# A nanobody against a Lactobacillus DUF1934 protein

The target was a DUF1934 domain-containing protein from Lactobacillus.

Target sequence: MKEVKLKFKSTIKQENDSETFEKEAIAEVEELTSGFRIKYLEDQEIPVKMLIKDQKLIINRGFMPSNYSLLKLELGEKKNCKYVVNNRQMDLTSVTNRLQVTKIDEKTKIEVEYDLFSGLYLVGNYAVSLLFS

Starting nanobody, numbered sequentially along the chain: DVQLVESGGGLVQPGGSLRLSCAASESLRSINELAWYRQGPGEQRELVAVIILTRFTFYADSVKGRFTISRDNAKNMVYLLMSNLRPEDTAVYYCNRGLRRPWGQGTQVTVSS

Predicted complex (target, then binder):
């Protein structure tokens, strides 16, 4: 486990609007044979666990079982995701169009592009990059 | 940190209407879920309404058909429009995300003749 500064950049497109935002966090990173485990506190309070492995990215965020989300992203695949608020579950489907891990000069960059659907309804298009050393 | 500030409470007669506001310090799109909770005298805090991914809404059974949660992304505001108010709606109302601490000061709603 290694403590690093994790930088996020996200672009979210919903209907006619697009917005880009950036955040930073202190994270614990464990390098695996073919990926990473990343743990941090979003806004210094909300636990987030990420597993990046073999063209998959799994993000577990929040406080199980009553207020959490499970985002599953796998390149070229439709995956079931869920959002749970006050024990009420909403099921979504992800479609991942890009997932890439790049290592250059002791820096690791993870880039993912995906769409979220509720049934046939497009919730949004998401582009996220993570950078850490 | 995301800061959320509640406002718009007051004294209203039964059957009346009131709109509460929640001002967010960051873009609503960066906030996966934002919810209204309320706490009546001697009661535990309970969920009233939630908006998820700026699009999906859920309501407590006790307020369905009377309350509407909405948002204005340009102003970073989430609203709770309360209609046909009843004495049992009397509570301090809070907005929050993911049950995060600290909770805000809340805004008092009192429904009384």
């Amino acid at each position: 486990m290694k403590e690093v500064k994790l930088k996020f950049k996200s672009t979210i497109k919903q209907e006619n609007d697009s917005e880009t935002f950036e955040k930073e966090a202190i994270a614990e990173v464990e390098e695996l044979t073919s990926g990473f485990r990343i743990k941090y506190l979003e806004d210094q309070e909300i636990p987030v666990k990420m597993l990046i492995k073999d063209q998959k990215l799994i993000i577990n965020r929040g406080f199980m079982p009553s207020n959490y989300s499970l985002l599953k992203l796998e390149l070229g695949e439709k995956k079931n995701c869920k959002y749970v608020v006050n024990n009420r579950q909403m099921d979504l489907t992800s479609v991942t169009n890009r997932l890439q891990v790049t290592k250059i000069d002791e820096k690791t960059k993870i880039e993912v592009e995906y769409d979220l659907f509720s049934g046939l309804y497009l919730v949004g298009n998401y582009a996220v990059s993570l950078l850490f050393s | 940190d995301v800061q959320l500030v509640e406002s718009g409470g007051g004294l209203v007669q039964p059957g009346g209407s009131l709109r509460l506001s929640c001002a967010a310090s960051e873009s609503l799109r960066s906030i996966n879920e934002l919810a209204w909770y309320r706490q009546g005298p001697g009661e535990q805090r309970e969920l009233v309404a939630v908006i998820i991914l700026t699009r999906f809404t859920f309501y407590a059974d006790s307020v369905k058909g009377r309350f509407t949660i909405s948002r204005d992304n340009a102003k970073n505001m989430v609203y709770l429009l309360m209609s046909n108010l009843r004495p049992e709606d009397t509570a301090v109302y809070y907005c929050n995300r993911g049950l995060r601490r600290p909770w805000g000061q809340g805004t008092q709603v009192t429904v009384s003749s």

All structures and effects on binding were computed, not measured.

## 1. S27G and L53Y

In the starting nanobody, Ser27 of CDR1 hydrogen-bonded to target Glu19, while Leu53 of CDR2 lay against target Tyr83 and Val123 and made a backbone hydrogen bond to Gln14. Predicted affinity was essentially unchanged, and the start remained the working design. Both hydrogen bonds disappeared, but Tyr53 reached further, to target Leu116 and Leu92. The added packing may have offset the lost polar contacts.

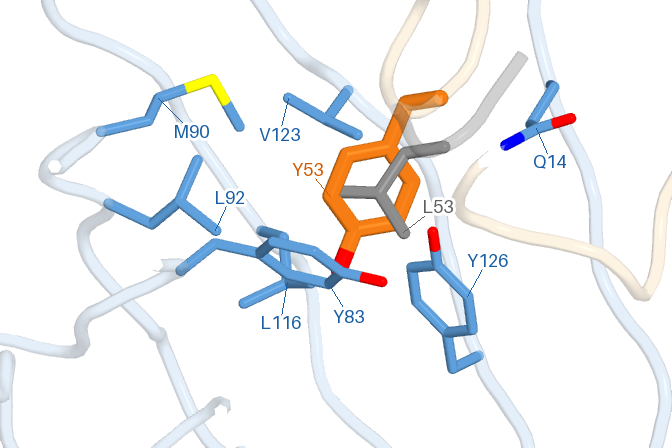
L53Y near target Gln14, Tyr83, Leu92, Leu116 and Val123, with the old side chain gray, the new one orange and target residues blue. These views use one predicted model apiece and draw its polar contacts as dashes; the text counts only contacts that most of the models share.

## 2. F56Q and L99H

Phe56 of CDR2 rested on target Met90, Ser118, Tyr121 and Val123, and Leu99 of CDR3 on target Asn67. This mutant was predicted to bind far more weakly and was discarded. It could not be placed reliably on the target. Polar glutamine plausibly suited the largely hydrophobic patch poorly, although this mutant did not separate the two edits.

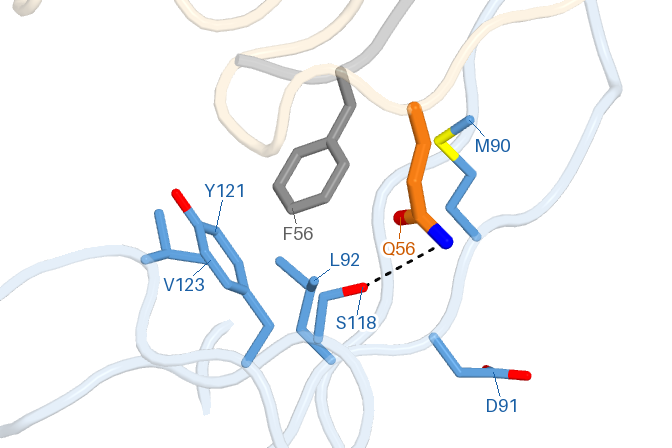
F56Q beside target Met90, Ser118, Tyr121 and Val123.

## 3. F56K

Here lysine replaced binder Phe56, over the same patch, with no other edit. Predicted affinity decreased sharply, so phenylalanine stayed. Again no trustworthy binding orientation emerged. The likely cause was the loss of nonpolar packing, together with the cost of stripping water from a charged group.

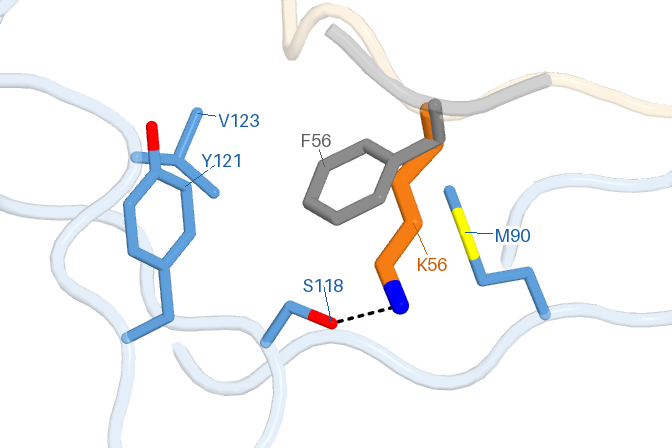
F56K with target Met90, Ser118, Tyr121 and Val123.

## 4. R29K and F58V

Arg29 of CDR1 formed salt bridges with target Asp17 and Glu19, hydrogen-bonded to Gln14 and leaned on Ile12. Phe58 of CDR2 touched target Met90. Together the edits were predicted to weaken binding, and neither was kept. Lys29 preserved the salt bridges but lost target Ile12 and Gln14, while Val58 met target Arg88 instead of Met90. Conserving charge was apparently not enough, though either smaller side chain could have been responsible.

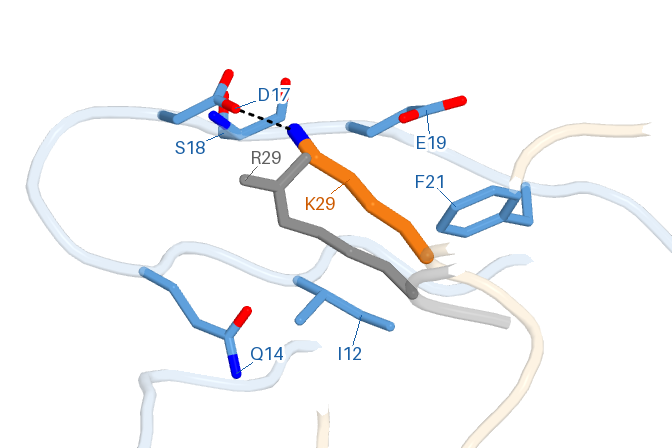
R29K among target Ile12, Gln14, Asp17, Glu19 and Phe21.

## 5. L53Y and F58M

This mutant replaced binder Leu53, beside target Tyr83 and Val123, and binder Phe58, beside target Met90. It was predicted to bind more tightly and became the working design. Tyr53 again extended to target Leu92 and Leu116, Met58 lay against target Arg88, and binder Ser27 and Arg29 gained contact with target Phe21. A broader ring and a flexible methionine may have fitted the surface better, but neither edit was tested alone.

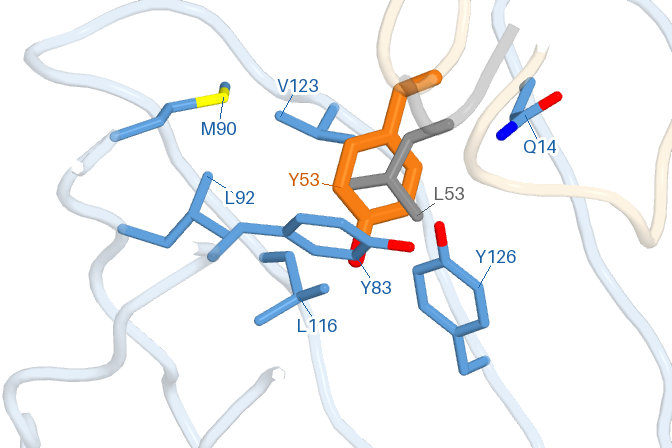
L53Y with target Tyr83, Met90, Leu92, Leu116 and Val123.

## 6. L99H

In the new working design, binder Leu99 only grazed target Glu45 and Asn67. Histidine left predicted affinity about the same and was not adopted. His99 merely brushed target Glu45, suggesting a peripheral position. This tolerance also pointed to F56Q as the damaging edit in mutant 2, although the background differed.

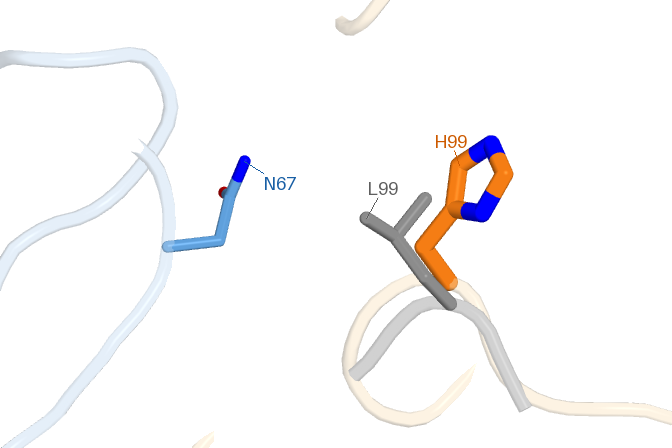
L99H near target Asn67.

## 7. L99P

Proline was next substituted for the same loosely engaged binder Leu99. No appreciable change in binding was predicted, and leucine was retained. Pro99 settled against target Asn67, while binder Arg101 exchanged its backbone hydrogen bond to target Glu45 for a salt bridge with Glu42. CDR3 seemed able to absorb the stiffer residue by trading contacts.

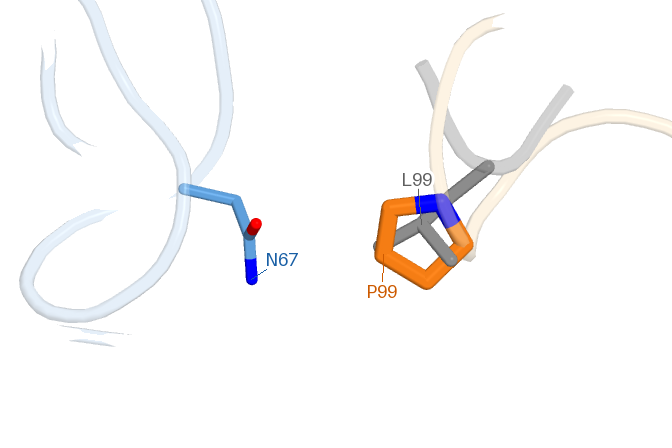
L99P near target Asn67.

## 8. R100H

Arg100 of CDR3 paired with target Glu42 and Asp43 and rested against Ile46. Histidine was predicted to impair binding, so arginine stayed. His100 made no salt bridges and only skimmed target Glu45 and Ile46. Being shorter and mostly uncharged, it was probably a poor partner for this acidic stretch.

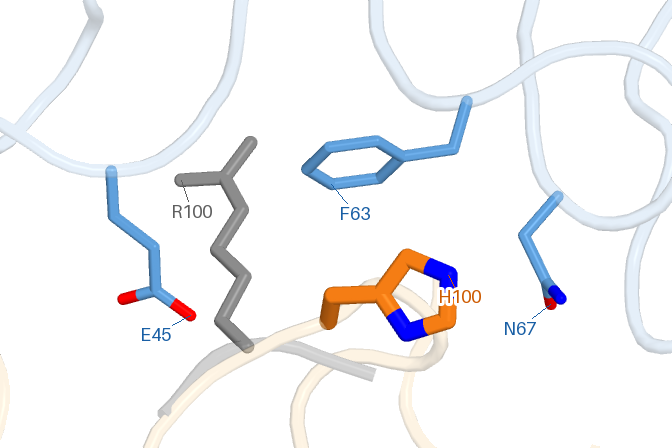
R100H near target Glu45, Phe63 and Asn67, with the old binder superimposed on the new pose.

## 9. T54G

Thr54 of CDR2 made only glancing contact with target Gln14, Glu15 and Tyr121. Predicted affinity held roughly steady without its side chain, and the edit was not carried forward. Gly54 had no persistent partner, while binder Arg55 gained a hydrogen bond to target Tyr121. Threonine appeared to contribute little in this background.

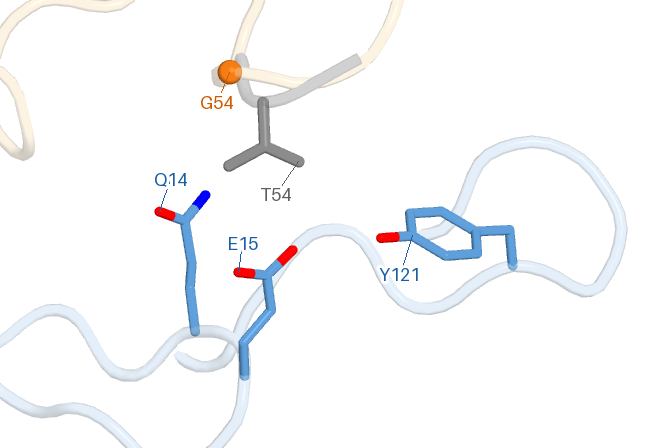
T54G beside target Gln14, Glu15 and Tyr121.

## 10. R29Y and R101Y

Binder Arg29 bridged to target Asp17 and Glu19 and touched Ile12 and Phe21, while Arg101 of CDR3 made a backbone hydrogen bond to target Glu45. The pair of edits was predicted to diminish binding greatly and was dropped. Tyr29 touched only target Glu19, Tyr101 met target Ile46, and binder Arg100 lost its salt bridge to target Asp43. Removing positive charge near two acidic regions, with little packing in return, may explain the loss, but each edit's share was unknown.

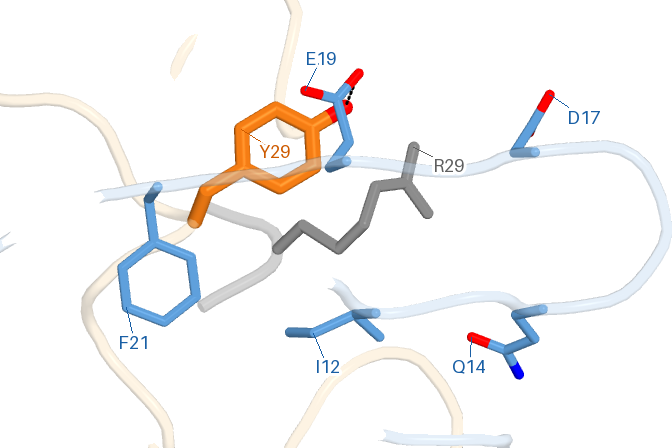
R29Y among target Ile12, Gln14, Asp17, Glu19 and Phe21.

## 11. Y59R

Tyr59 of CDR2 engaged target Arg88 through a backbone hydrogen bond. The mutant was predicted to bind about as well as the working design, which stood. Arg59 kept the same bond, presumably because it depended little on the side chain.

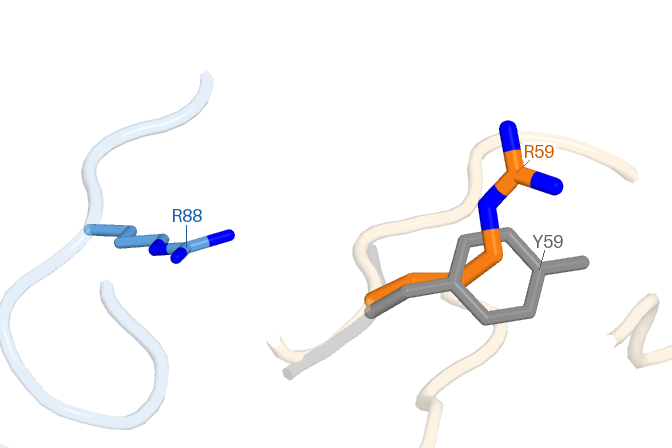
Y59R beside target Arg88.

## 12. R29K and I52K

Lysines replaced binder Arg29, at target Ile12, Asp17, Glu19 and Phe21, and Ile52 of CDR2, which nestled against target Tyr83, Val85 and Met90. Predicted affinity decreased steeply, and both edits were rejected. The modelled complex was too uncertain to assign contacts. A charge among the hydrophobic neighbours of position 52 was a plausible cause, but R29K, also present in mutant 4, could have contributed.

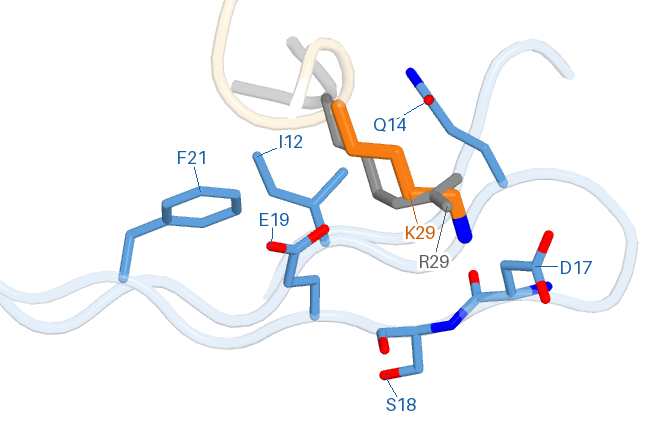
R29K near target Ile12, Asp17, Glu19 and Phe21, with the mutant superimposed on the earlier design's pose.

## 13. R29F

This edit alone replaced binder Arg29, with its salt bridges to target Asp17 and Glu19 and its packing against Ile12 and Phe21. Predicted affinity increased, and the mutant became the working design. Phe29 spread across target Ile12, Gln14, Asp17, Ser18, Glu19 and Phe21. Broad packing on these strands apparently outweighed the salt bridges, which often yield little when exposed to water. Tyrosine had not achieved this coverage in mutant 10.

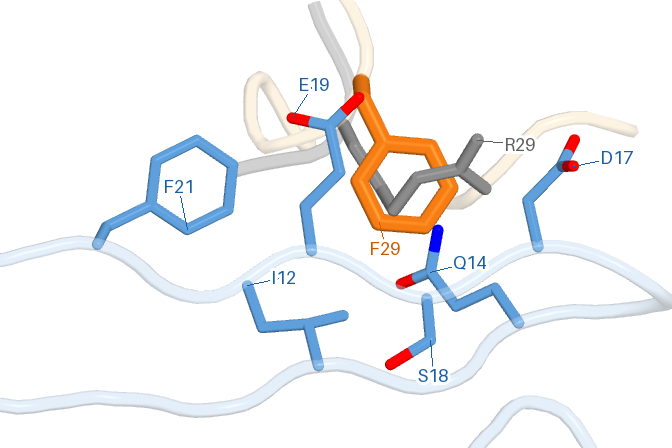
R29F with target Ile12, Gln14, Asp17, Ser18, Glu19 and Phe21.

## 14. S30G and F56L

Ser30 of CDR1 touched target Phe21, and binder Phe56 still covered target Met90, Ser118, Tyr121 and Val123. The edits were predicted to strengthen binding, and both entered the working design. Gly30 lightly contacted target Ile12 and Gln14, Leu56 kept all its position's partners except Val123, and binder Thr54 now pressed against target Gln14 and Glu15. Leucine probably preserved the nonpolar character that glutamine and lysine lacked, and glycine may have let CDR1 settle. The gain could not be assigned to either alone.

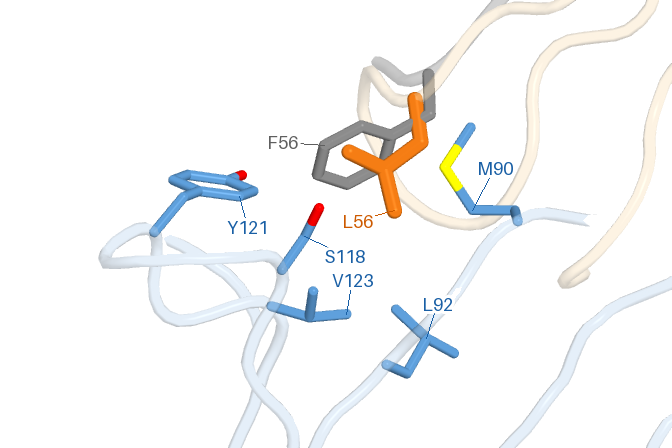
F56L beside target Met90, Ser118, Tyr121 and Val123.

## 15. F29Y and G98D

Binder Phe29 covered the target strands from Ile12 to Phe21, whereas Gly98 of CDR3 scarcely reached target Ile46. This mutant was predicted to bind more weakly and was set aside. Tyr29 hydrogen-bonded to target Asp17, but its packing shrank to Asp17 and Glu19. Asp98 touched target Ile46 and formed a salt bridge with Arg61, while binder Thr54 lost hydrogen bonds to target Glu15 and Tyr121. The tyrosine hydroxyl may have drawn the ring off its nonpolar partners, or aspartate may have been unfavorable near the target's acidic stretch.

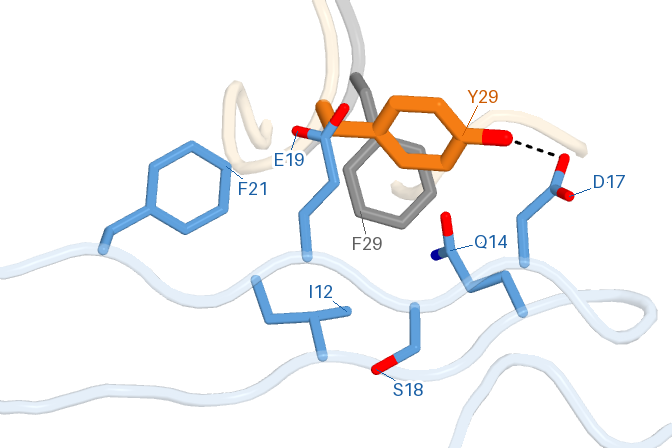
F29Y among target Ile12, Gln14, Asp17, Glu19 and Phe21.

## What this target wants from a binder

The best design, mutant 14, carried R29F, S30G, L53Y, F56L and F58M. It was predicted to bind far more tightly than the start, with a confidently modelled interface.

Final sequence: DVQLVESGGGLVQPGGSLRLSCAASESLFGINELAWYRQGPGEQRELVAVIIYTRLTMYADSVKGRFTISRDNAKNMVYLLMSNLRPEDTAVYYCNRGLRRPWGQGTQVTVSS

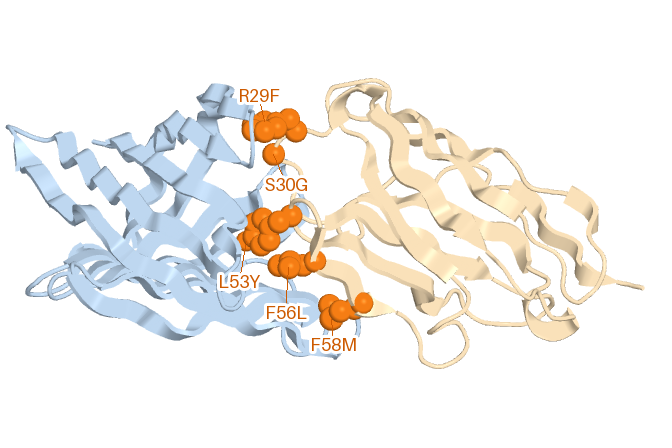
The final complex, with the target pale blue, the binder pale orange and side chains that differ from the start as orange spheres.

The predictions favored broad nonpolar packing from CDR1 and CDR2. At binder position 29, phenylalanine covered the target strands bearing Ile12 and Phe21, and gave the only gain traced to a single edit. Position 56 called for a hydrophobic side chain, leucine or phenylalanine, against target Met90 and Tyr121. Binder Ile52, Tyr53 and Met58 covered the adjoining target surface around Tyr83, Val85 and Leu92, although Tyr53 and Met58, like Gly30 and Leu56, were favored only as a pair. In CDR3, the predictions preferred arginine at position 100, facing target Glu42 and Asp43. Binder positions 54, 59 and 99 tolerated the substitutions tried.

The predictions argued against charged or polar side chains at binder position 56 and against histidine at 100. Lysine at 52, lysine or tyrosine at 29, valine at 58, aspartate at 98 and tyrosine at 101 were also disfavored, though less certainly, since each appeared only alongside another edit.